User: The target is the metal-sulfur cluster biosynthesis protein YuaD: MTVPSNSPGADLFGEPVPLPPQRFEARLAGTLIADGAGFETRAVPSLSVTLEGVPGDRHAGHARPADSRVPWYPRGTPIRNARQLSIVAPDELAEIARRLGVPEVRPEWIGANLVIEGVSRLTRLPPGTRLHFAGGAALAVEGENAPCRHAGRAVGDHFPSQEELDLAFVRAAKGLRGLVAWVERAGDLLAGTGIDVRVPEQRLWTC

The starting nanobody, numbered sequentially like the target, is: DVQLQASGGGSVQAGGSLRLSCVASQNIAILNTVGWYRQVPGSQRERVALIVNMVILYAGSVEGRFTISRDNAKNSIYLQMNNLKPEDSAVYYCRAKRGTEYWGQGTQVTVSS

In silico complex, binder last:
């Protein structure tokens, strides 16, 4: 038995019918912080967030300097920081590991802040999805966290006997690397607790 | 110990196609990395295409024109080369690695303008 994917029917005028909003529960399996000198995060029991993100985390701030992900701005241009938290799913990390032929890819290695279970194809959650956490925080999904060679090198450093893992990671992690999000409402993120996932109506723009 | 036998080279005019084959003496399913390299005399051997477990990597100069594949049942690695250019002329070597590195003898590809 298959359920139709995100292919809506058509209305009276031949326009695609929007996909309705959805609401379901998920689990916050882990919380991590990058408060050291490097890219990697470390597991902690909880995070407290403000509208500037995770205090002490390397991606905290209201603004961030523009980088290669926003090539239409000069590097260093102050822009709104919509990448305050990196979110991953264990099943997506396991699939990356399988494609690479390595035993695992750990959230810490790729700088993740949150590990979320119970969301099918987490990386495909649409922008605008709201995550409401039992500890009071709310996050807004900005979108997919496209895999980069820096994260690939971080994974490769854990498997020095295997070559080209930095490049292979970029290919293997496409559509599996998770999400970036920003803090909509301050509060706590408590590992082991529930998440109320609120997916907005999805309207396909077809000009 | 793995022995690799490359074949399928030859002469072709620009725009033509060739298919290289590499037969391994052992089950290639256990090899993490397999691929094709090429070398022009006086130059370093360069990567053309690799399969790293399930991930495929191509050199930028061949992406879209070459396709690497493997057939574990036939212990074979293939390189389909389409829209060949004179600069693709080289000796092509298959390579496999699982800790130890194994190379085929090479097969000459010559593309005339």
């Amino acid at each position: 038995m298959t359920v139709p994917s995100n292919s809506p029917g058509a209305d009276l005028f031949g326009e695609p019918v929007p996909l309705p909003p959805q609401r379901f529960e998920a689990r916050l399996a882990g919380t991590l912080i990058a408060d050291g000198a490097g890219f990697e995060t470390r597991a902690v029991p909880s995070l407290s967030v403000t509208l500037e993100g995770v205090p002490g985390d390397r991606h905290a701030g209201h603004a961030r300097p523009a980088d290669s992900r926003v090539p239409w701005y000069p590097r260093g241009t102050p822009i709104r920081n919509a990448r305050q938290l990196s979110i991953v799913a264990p099943d997506e990390l396991a699939e990356i590991a399988r494609r690479l032929g390595v035993p695992e890819v750990r959230p810490e290695w790729i700088g993740a802040n949150l590990v979320i279970e119970g969301v099918s194809r987490l990386t495909r959650l649409p922008p605008g999805t709201r995550l409401h956490f039992a500890g009071g925080a709310a996050l807004a999904v900005e979108g997919e966290n496209a895999p980069c060679r820096h994260a690939g090198r971080a994974v490769g450093d854990h498997f020095p006997s295997q070559e080209e893992l930095d490049l292979a990671f970029v290919r293997a992690a496409k559509g599996l690397r998770g999400l970036v999000a920003w803090v909509e409402r301050a509060g706590d993120l408590l590992a082991g607790t529930g998440i109320d996932v609120r997916v907005p109506e999805q309207r396909l723009w077809t000009c | 110990d793995v022995q690799l036998q490359a074949s399928g080279g030859g002469s072709v005019q620009a725009g033509g196609s060739l298919r290289l084959s590499c037969v391994a003496s052992q089950n290639i399913a256990i090899l993490n990395t397999v691929g094709w390299y090429r070398q022009v005399p006086g130059s370093q051997r360069e990567r053309v295409a690799l399969i790293v477990n399930m991930v495929i990597l191509y050199a930028g100069s061949v992406e879209g024109r070459f396709t690497i594949s493997r057939d574990n049942a036939k212990n074979s690695i293939y390189l389909q080369m389409n829209n060949l250019k004179p600069e693709d002329s080289a000796v092509y070597y298959c390579r496999a690695k699982r800790g130890t590195e194994y190379w085929g003898q090479g097969t000459q590809v010559t593309v005339s303008s």

Reply: Every structure and binding effect described here is computed rather than measured.

User: Tell me if changing the binder's N to G at position 53 compromises binding.

Reply: It doesn't; it is predicted to strengthen it. N53, in CDR2, rests against the target's L100 and G101, where a helix gives way to a loop. G53 only grazes that stretch, but the binder's N32 now hydrogen-bonds to the L100 backbone and lies against G101. Removing the side chain probably lets CDR1 settle closer, outweighing a lost salt bridge between binder E63 and target R171. This becomes the working design.

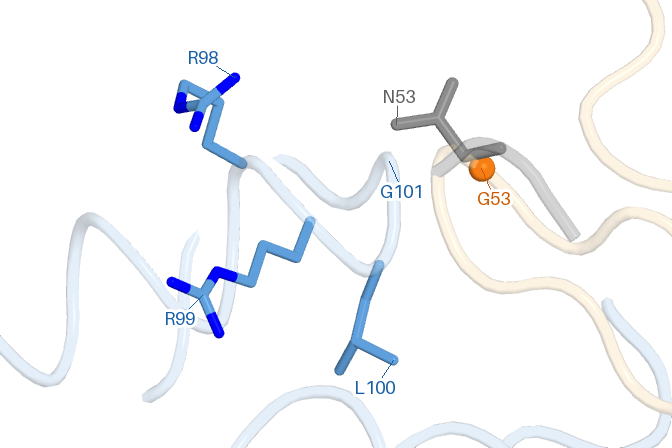
N to G at position 53 is shown beside target R98 to G101, with the old side chain gray, the new residue orange and the target blue. Each close-up shows one of several predicted models, with close polar atoms joined by dashes; the discussion ignores those that don't recur across predictions.

User: Would N to D at position 32, with M to V at position 54, hurt the binder's grip?

Reply: Yes, it is expected to weaken binding. D32 still touches target Q162, but lacks N32's hydrogen bonds to Q162 and L100 and its contact with G101. In CDR2, V54 keeps the backbone hydrogen bond to target R99 but no longer reaches target R98. The E63 salt bridge returns without rescuing the design. Either change could be responsible, and neither is kept.

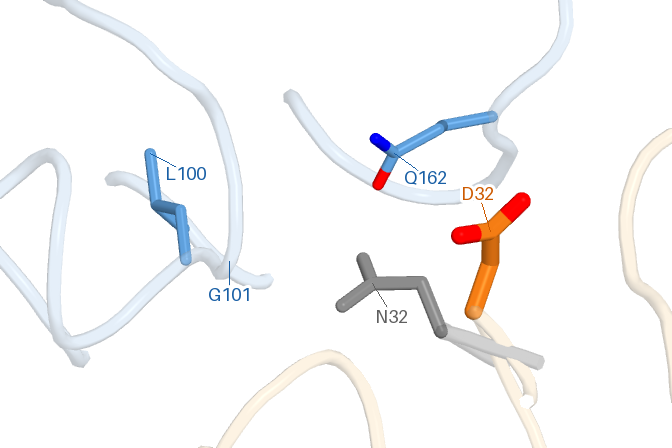
N to D at position 32 is shown with target L100, G101 and Q162.

User: If the binder carried M to L at position 54, would its binding get stronger?

Reply: No, predicted binding stays about the same. Like methionine, leucine lies against target R98 and R99 and keeps the backbone hydrogen bond to R99. Either nonpolar side chain seems able to cover this part of the helix. The working design retains M54.

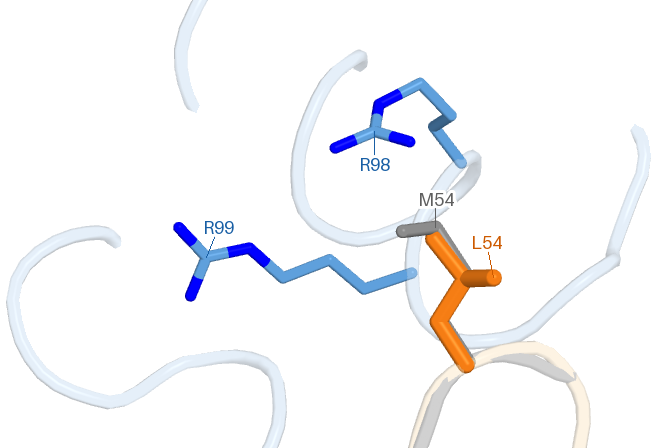
M to L at position 54 is shown with target R98 and R99.

User: Is it true that L to F at position 57 would leave binding unaffected?

Reply: Yes, essentially unaffected in the predictions. L57, in CDR2, sits on L167 and A168 of another target helix. The larger ring also reaches target R171, but that extra contact brings no clear benefit, so L57 stays.

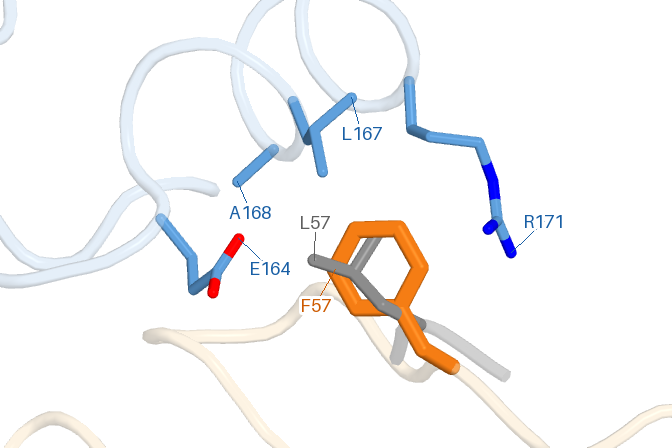
L to F at position 57 is shown with target E164, L167, A168 and R171.

User: Will the target be bound less tightly after N to S at position 32 and G to N at position 53?

Reply: Yes, less tightly, as modelled. The shorter S32 loses N32's hold on target L100, G101 and Q162. N53 touches L100 and G101 and hydrogen-bonds to the backbone of target R98 and R99, and the E63 salt bridge reappears. These gains apparently fall short of what N32 and G53 offer together, so both changes are dropped.

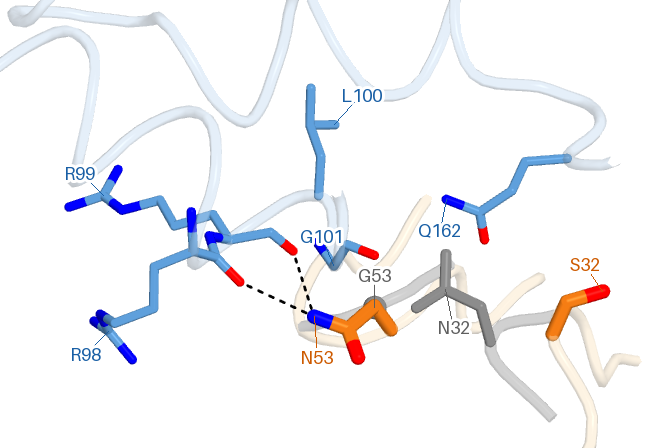
G to N at position 53 and N to S at position 32 are shown with target R98 to G101 and Q162.

User: Tell me if N to F at position 32 compromises binding.

Reply: Yes, predicted binding is compromised. N32 links target L100 and Q162 through hydrogen bonds, which a phenylalanine ring cannot make, and F32 finds no lasting contact. This single change suggests that the small polar amide matters. N32 stays.

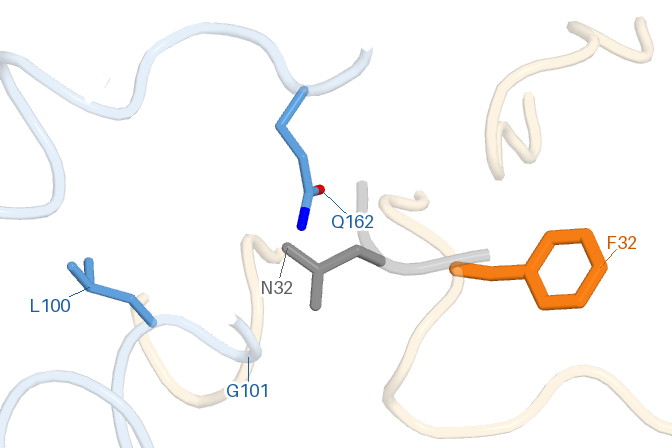
N to F at position 32 is shown with target L100, G101 and Q162.

User: Would L to F at position 57, with R to E at the binder's position 98, hurt its grip?

Reply: No, it is predicted to improve it. F57 again adds target R171 to its contacts. In CDR3, the binder's R98 has no stable partner, whereas E98 hydrogen-bonds to target Q162, and binder T33 now meets target E163. Since F57 alone makes little difference, the gain probably comes from E98 or from the combination. Both enter the working design.

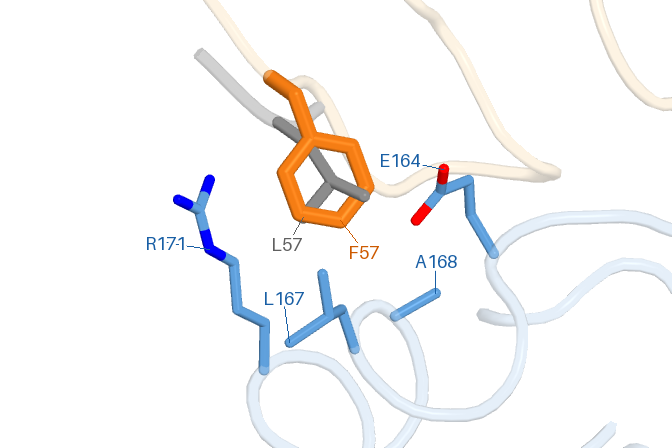
L to F at position 57 is shown near target E164, L167, A168 and R171.

User: If the binder carried V to M at position 55, I to D at position 56 and F to T at position 57, would binding get stronger?

Reply: No, it is expected to weaken sharply instead. M55 keeps target R171 and A172 but trades A168 for R99. D56 adds a salt bridge to its backbone hydrogen bond with R171. T57 keeps L167 and hydrogen-bonds to target E164, but leaves A168 and R171, while binder T33 loses E163. New polar bonds seem a poor substitute for nonpolar cover on this helix, although no single change can be blamed. None is kept.

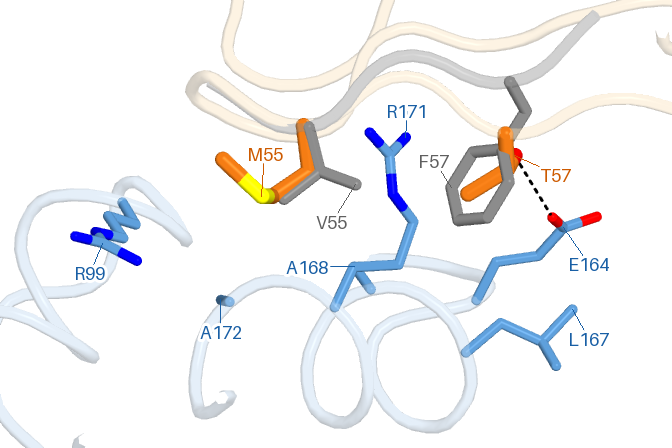
V to M at position 55 and F to T at position 57 are shown with target R99, E164, L167, A168, R171 and A172.

User: Is it true that L to E at position 50 would leave binding unaffected?

Reply: No, computed binding drops steeply. L50, in CDR2, rests against target E164, so a glutamate here would plausibly bring two negative charges together. The variant cannot be placed reliably on the target, which leaves that explanation tentative. L50 stays.

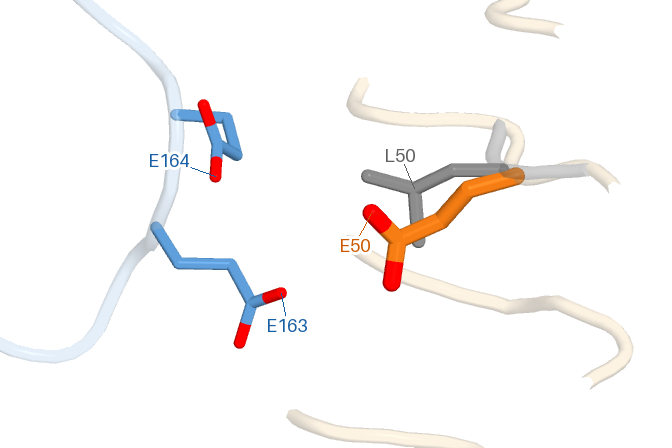
L to E at position 50 is laid onto the working design's pose, beside target E163 and E164.

User: Will the target be bound less tightly after K to F at position 97?

Reply: No, more tightly, according to the predictions. K97, in CDR3, forms a salt bridge with target E163. F97 gives that up and spreads across S161, Q162 and E163. A broad ring against this loop may be worth more than a charge pair that competes with water. F97 joins the working design.

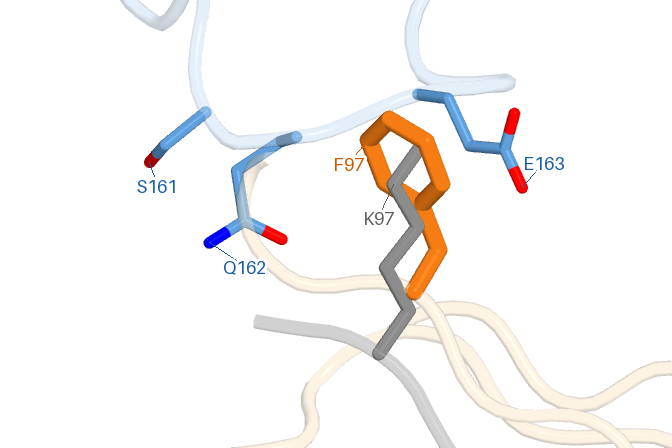
K to F at position 97 is shown with target S161, Q162 and E163.

User: Tell me if F to V at position 97 compromises binding.

Reply: Yes, modelled binding is badly compromised. Valine reaches only target E163, losing S161 and Q162, and binder T33 also slips off E163. Being nonpolar is apparently not enough here, and the ring's size and flat shape probably count. F97 stays.

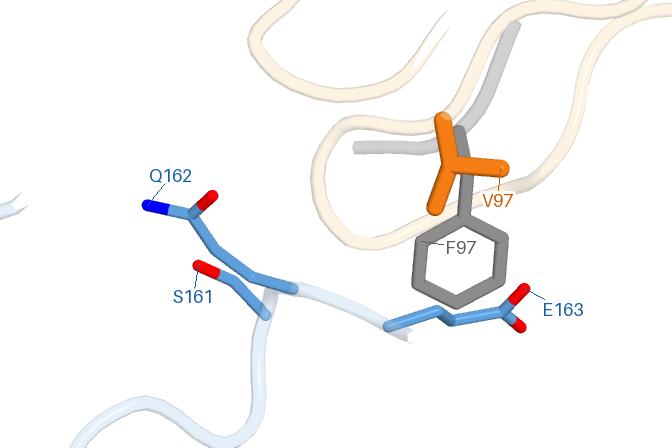
F to V at position 97 is shown with target S161, Q162 and E163.

User: Would I to V at position 56 hurt the binder's grip?

Reply: No, binding is expected to hold steady. Both residues hydrogen-bond to target R171 through their backbone, so trimming the side chain by one carbon plausibly costs nothing. The working design keeps I56.

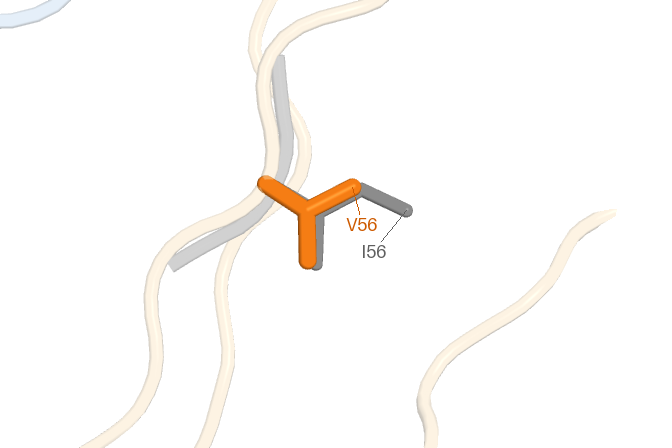
I to V at position 56 is shown, with no target residue close enough to be drawn.

User: If the binder carried G to W at position 53, would its binding get stronger?

Reply: No, it is predicted to weaken greatly instead. Tryptophan presses on target L100 and G101, which glycine only brushes, but binder N32 loses G101 and F97 loses target S161. As with asparagine, a side chain here seems to make its own contacts at its neighbors' expense. G53 stays.

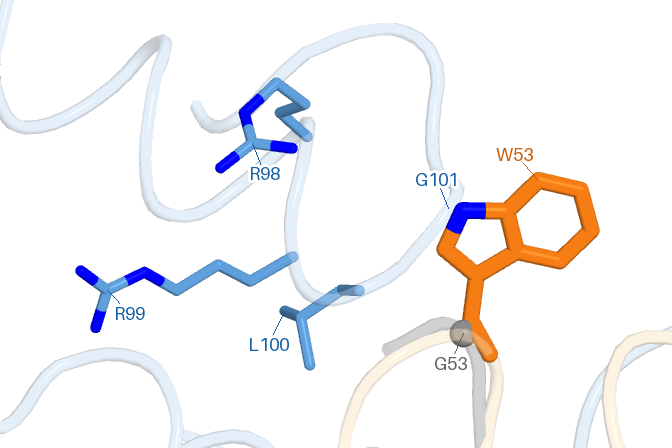
G to W at position 53 is shown with target R98 to G101.

User: Is it true that I to L at position 28, L to F at position 31 and T to S at position 33 would leave binding unaffected?

Reply: No, predicted binding rises. All three lie in CDR1, where positions 28 and 31 have no persistent target contact before or after. S33 keeps threonine's contact with target E163 and adds a hydrogen bond to it, while F97 loses S161. That new bond is the most visible explanation, but this step does not separate the changes. All three enter the working design.

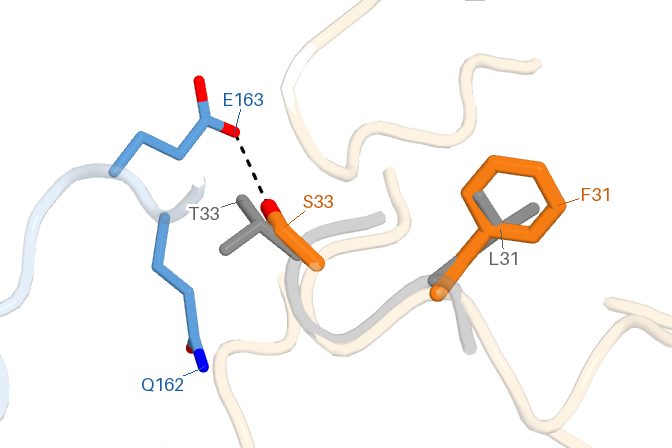
T to S at position 33 and L to F at position 31 are shown with target Q162 and E163.

User: Will the target be bound less tightly after F to L at position 57 and F to R at position 97?

Reply: Yes, far less tightly, as computed. L57 touches the same target residues as F57. R97 replaces the ring's contact with target Q162 and E163 by a salt bridge to E163, and binder E98 loses the hydrogen bond it makes to target S161 in the working design. The earlier lysine and valine results point toward position 97, though position 57 may contribute. Neither change is kept.

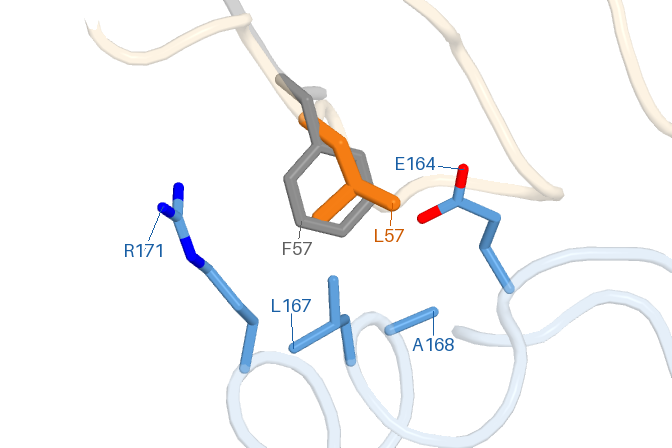
F to L at position 57 is shown with target E164, L167, A168 and R171.

User: Which design comes out best overall?

Reply: The working design with L28, F31, S33, G53, F57, F97 and E98. It is predicted to bind far better than the starting nanobody, and its interface is modelled with confidence. Its sequence is: DVQLQASGGGSVQAGGSLRLSCVASQNLAIFNSVGWYRQVPGSQRERVALIVGMVIFYAGSVEGRFTISRDNAKNSIYLQMNNLKPEDSAVYYCRAFEGTEYWGQGTQVTVSS

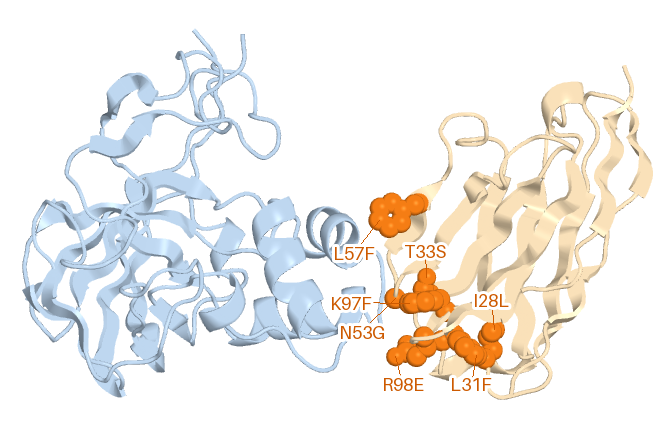
The whole final complex is shown with the target pale blue, the binder pale orange and the side chains that differ from the start as orange spheres.

User: What does this target want from a binder?

Reply: Along the target's loop from S161 to E164, the predictions favor an aromatic ring at binder position 97, supported by polar partners. S33 hydrogen-bonds to E163, and E98 and the G99 backbone to S161, though S33 and E98 are only seen arriving alongside other changes. The binder's R95 and R47, never varied, form salt bridges with E163 and E164, and nonpolar L50 rests against E164.

Around target R98 to G101, they favor glycine at binder position 53, asparagine at 32 to link L100 with Q162, and methionine or leucine at 54. On the target helix from L167 to A172, they favor nonpolar cover from V52, V55 and F57 or L57. Position 56 bonds through its backbone and accepts isoleucine or valine.

They argue against a negative charge at 50, bulk at 53, losing the amide at 32, a small or positively charged side chain at 97, and trading the nonpolar stretch from 55 to 57 for polar contacts.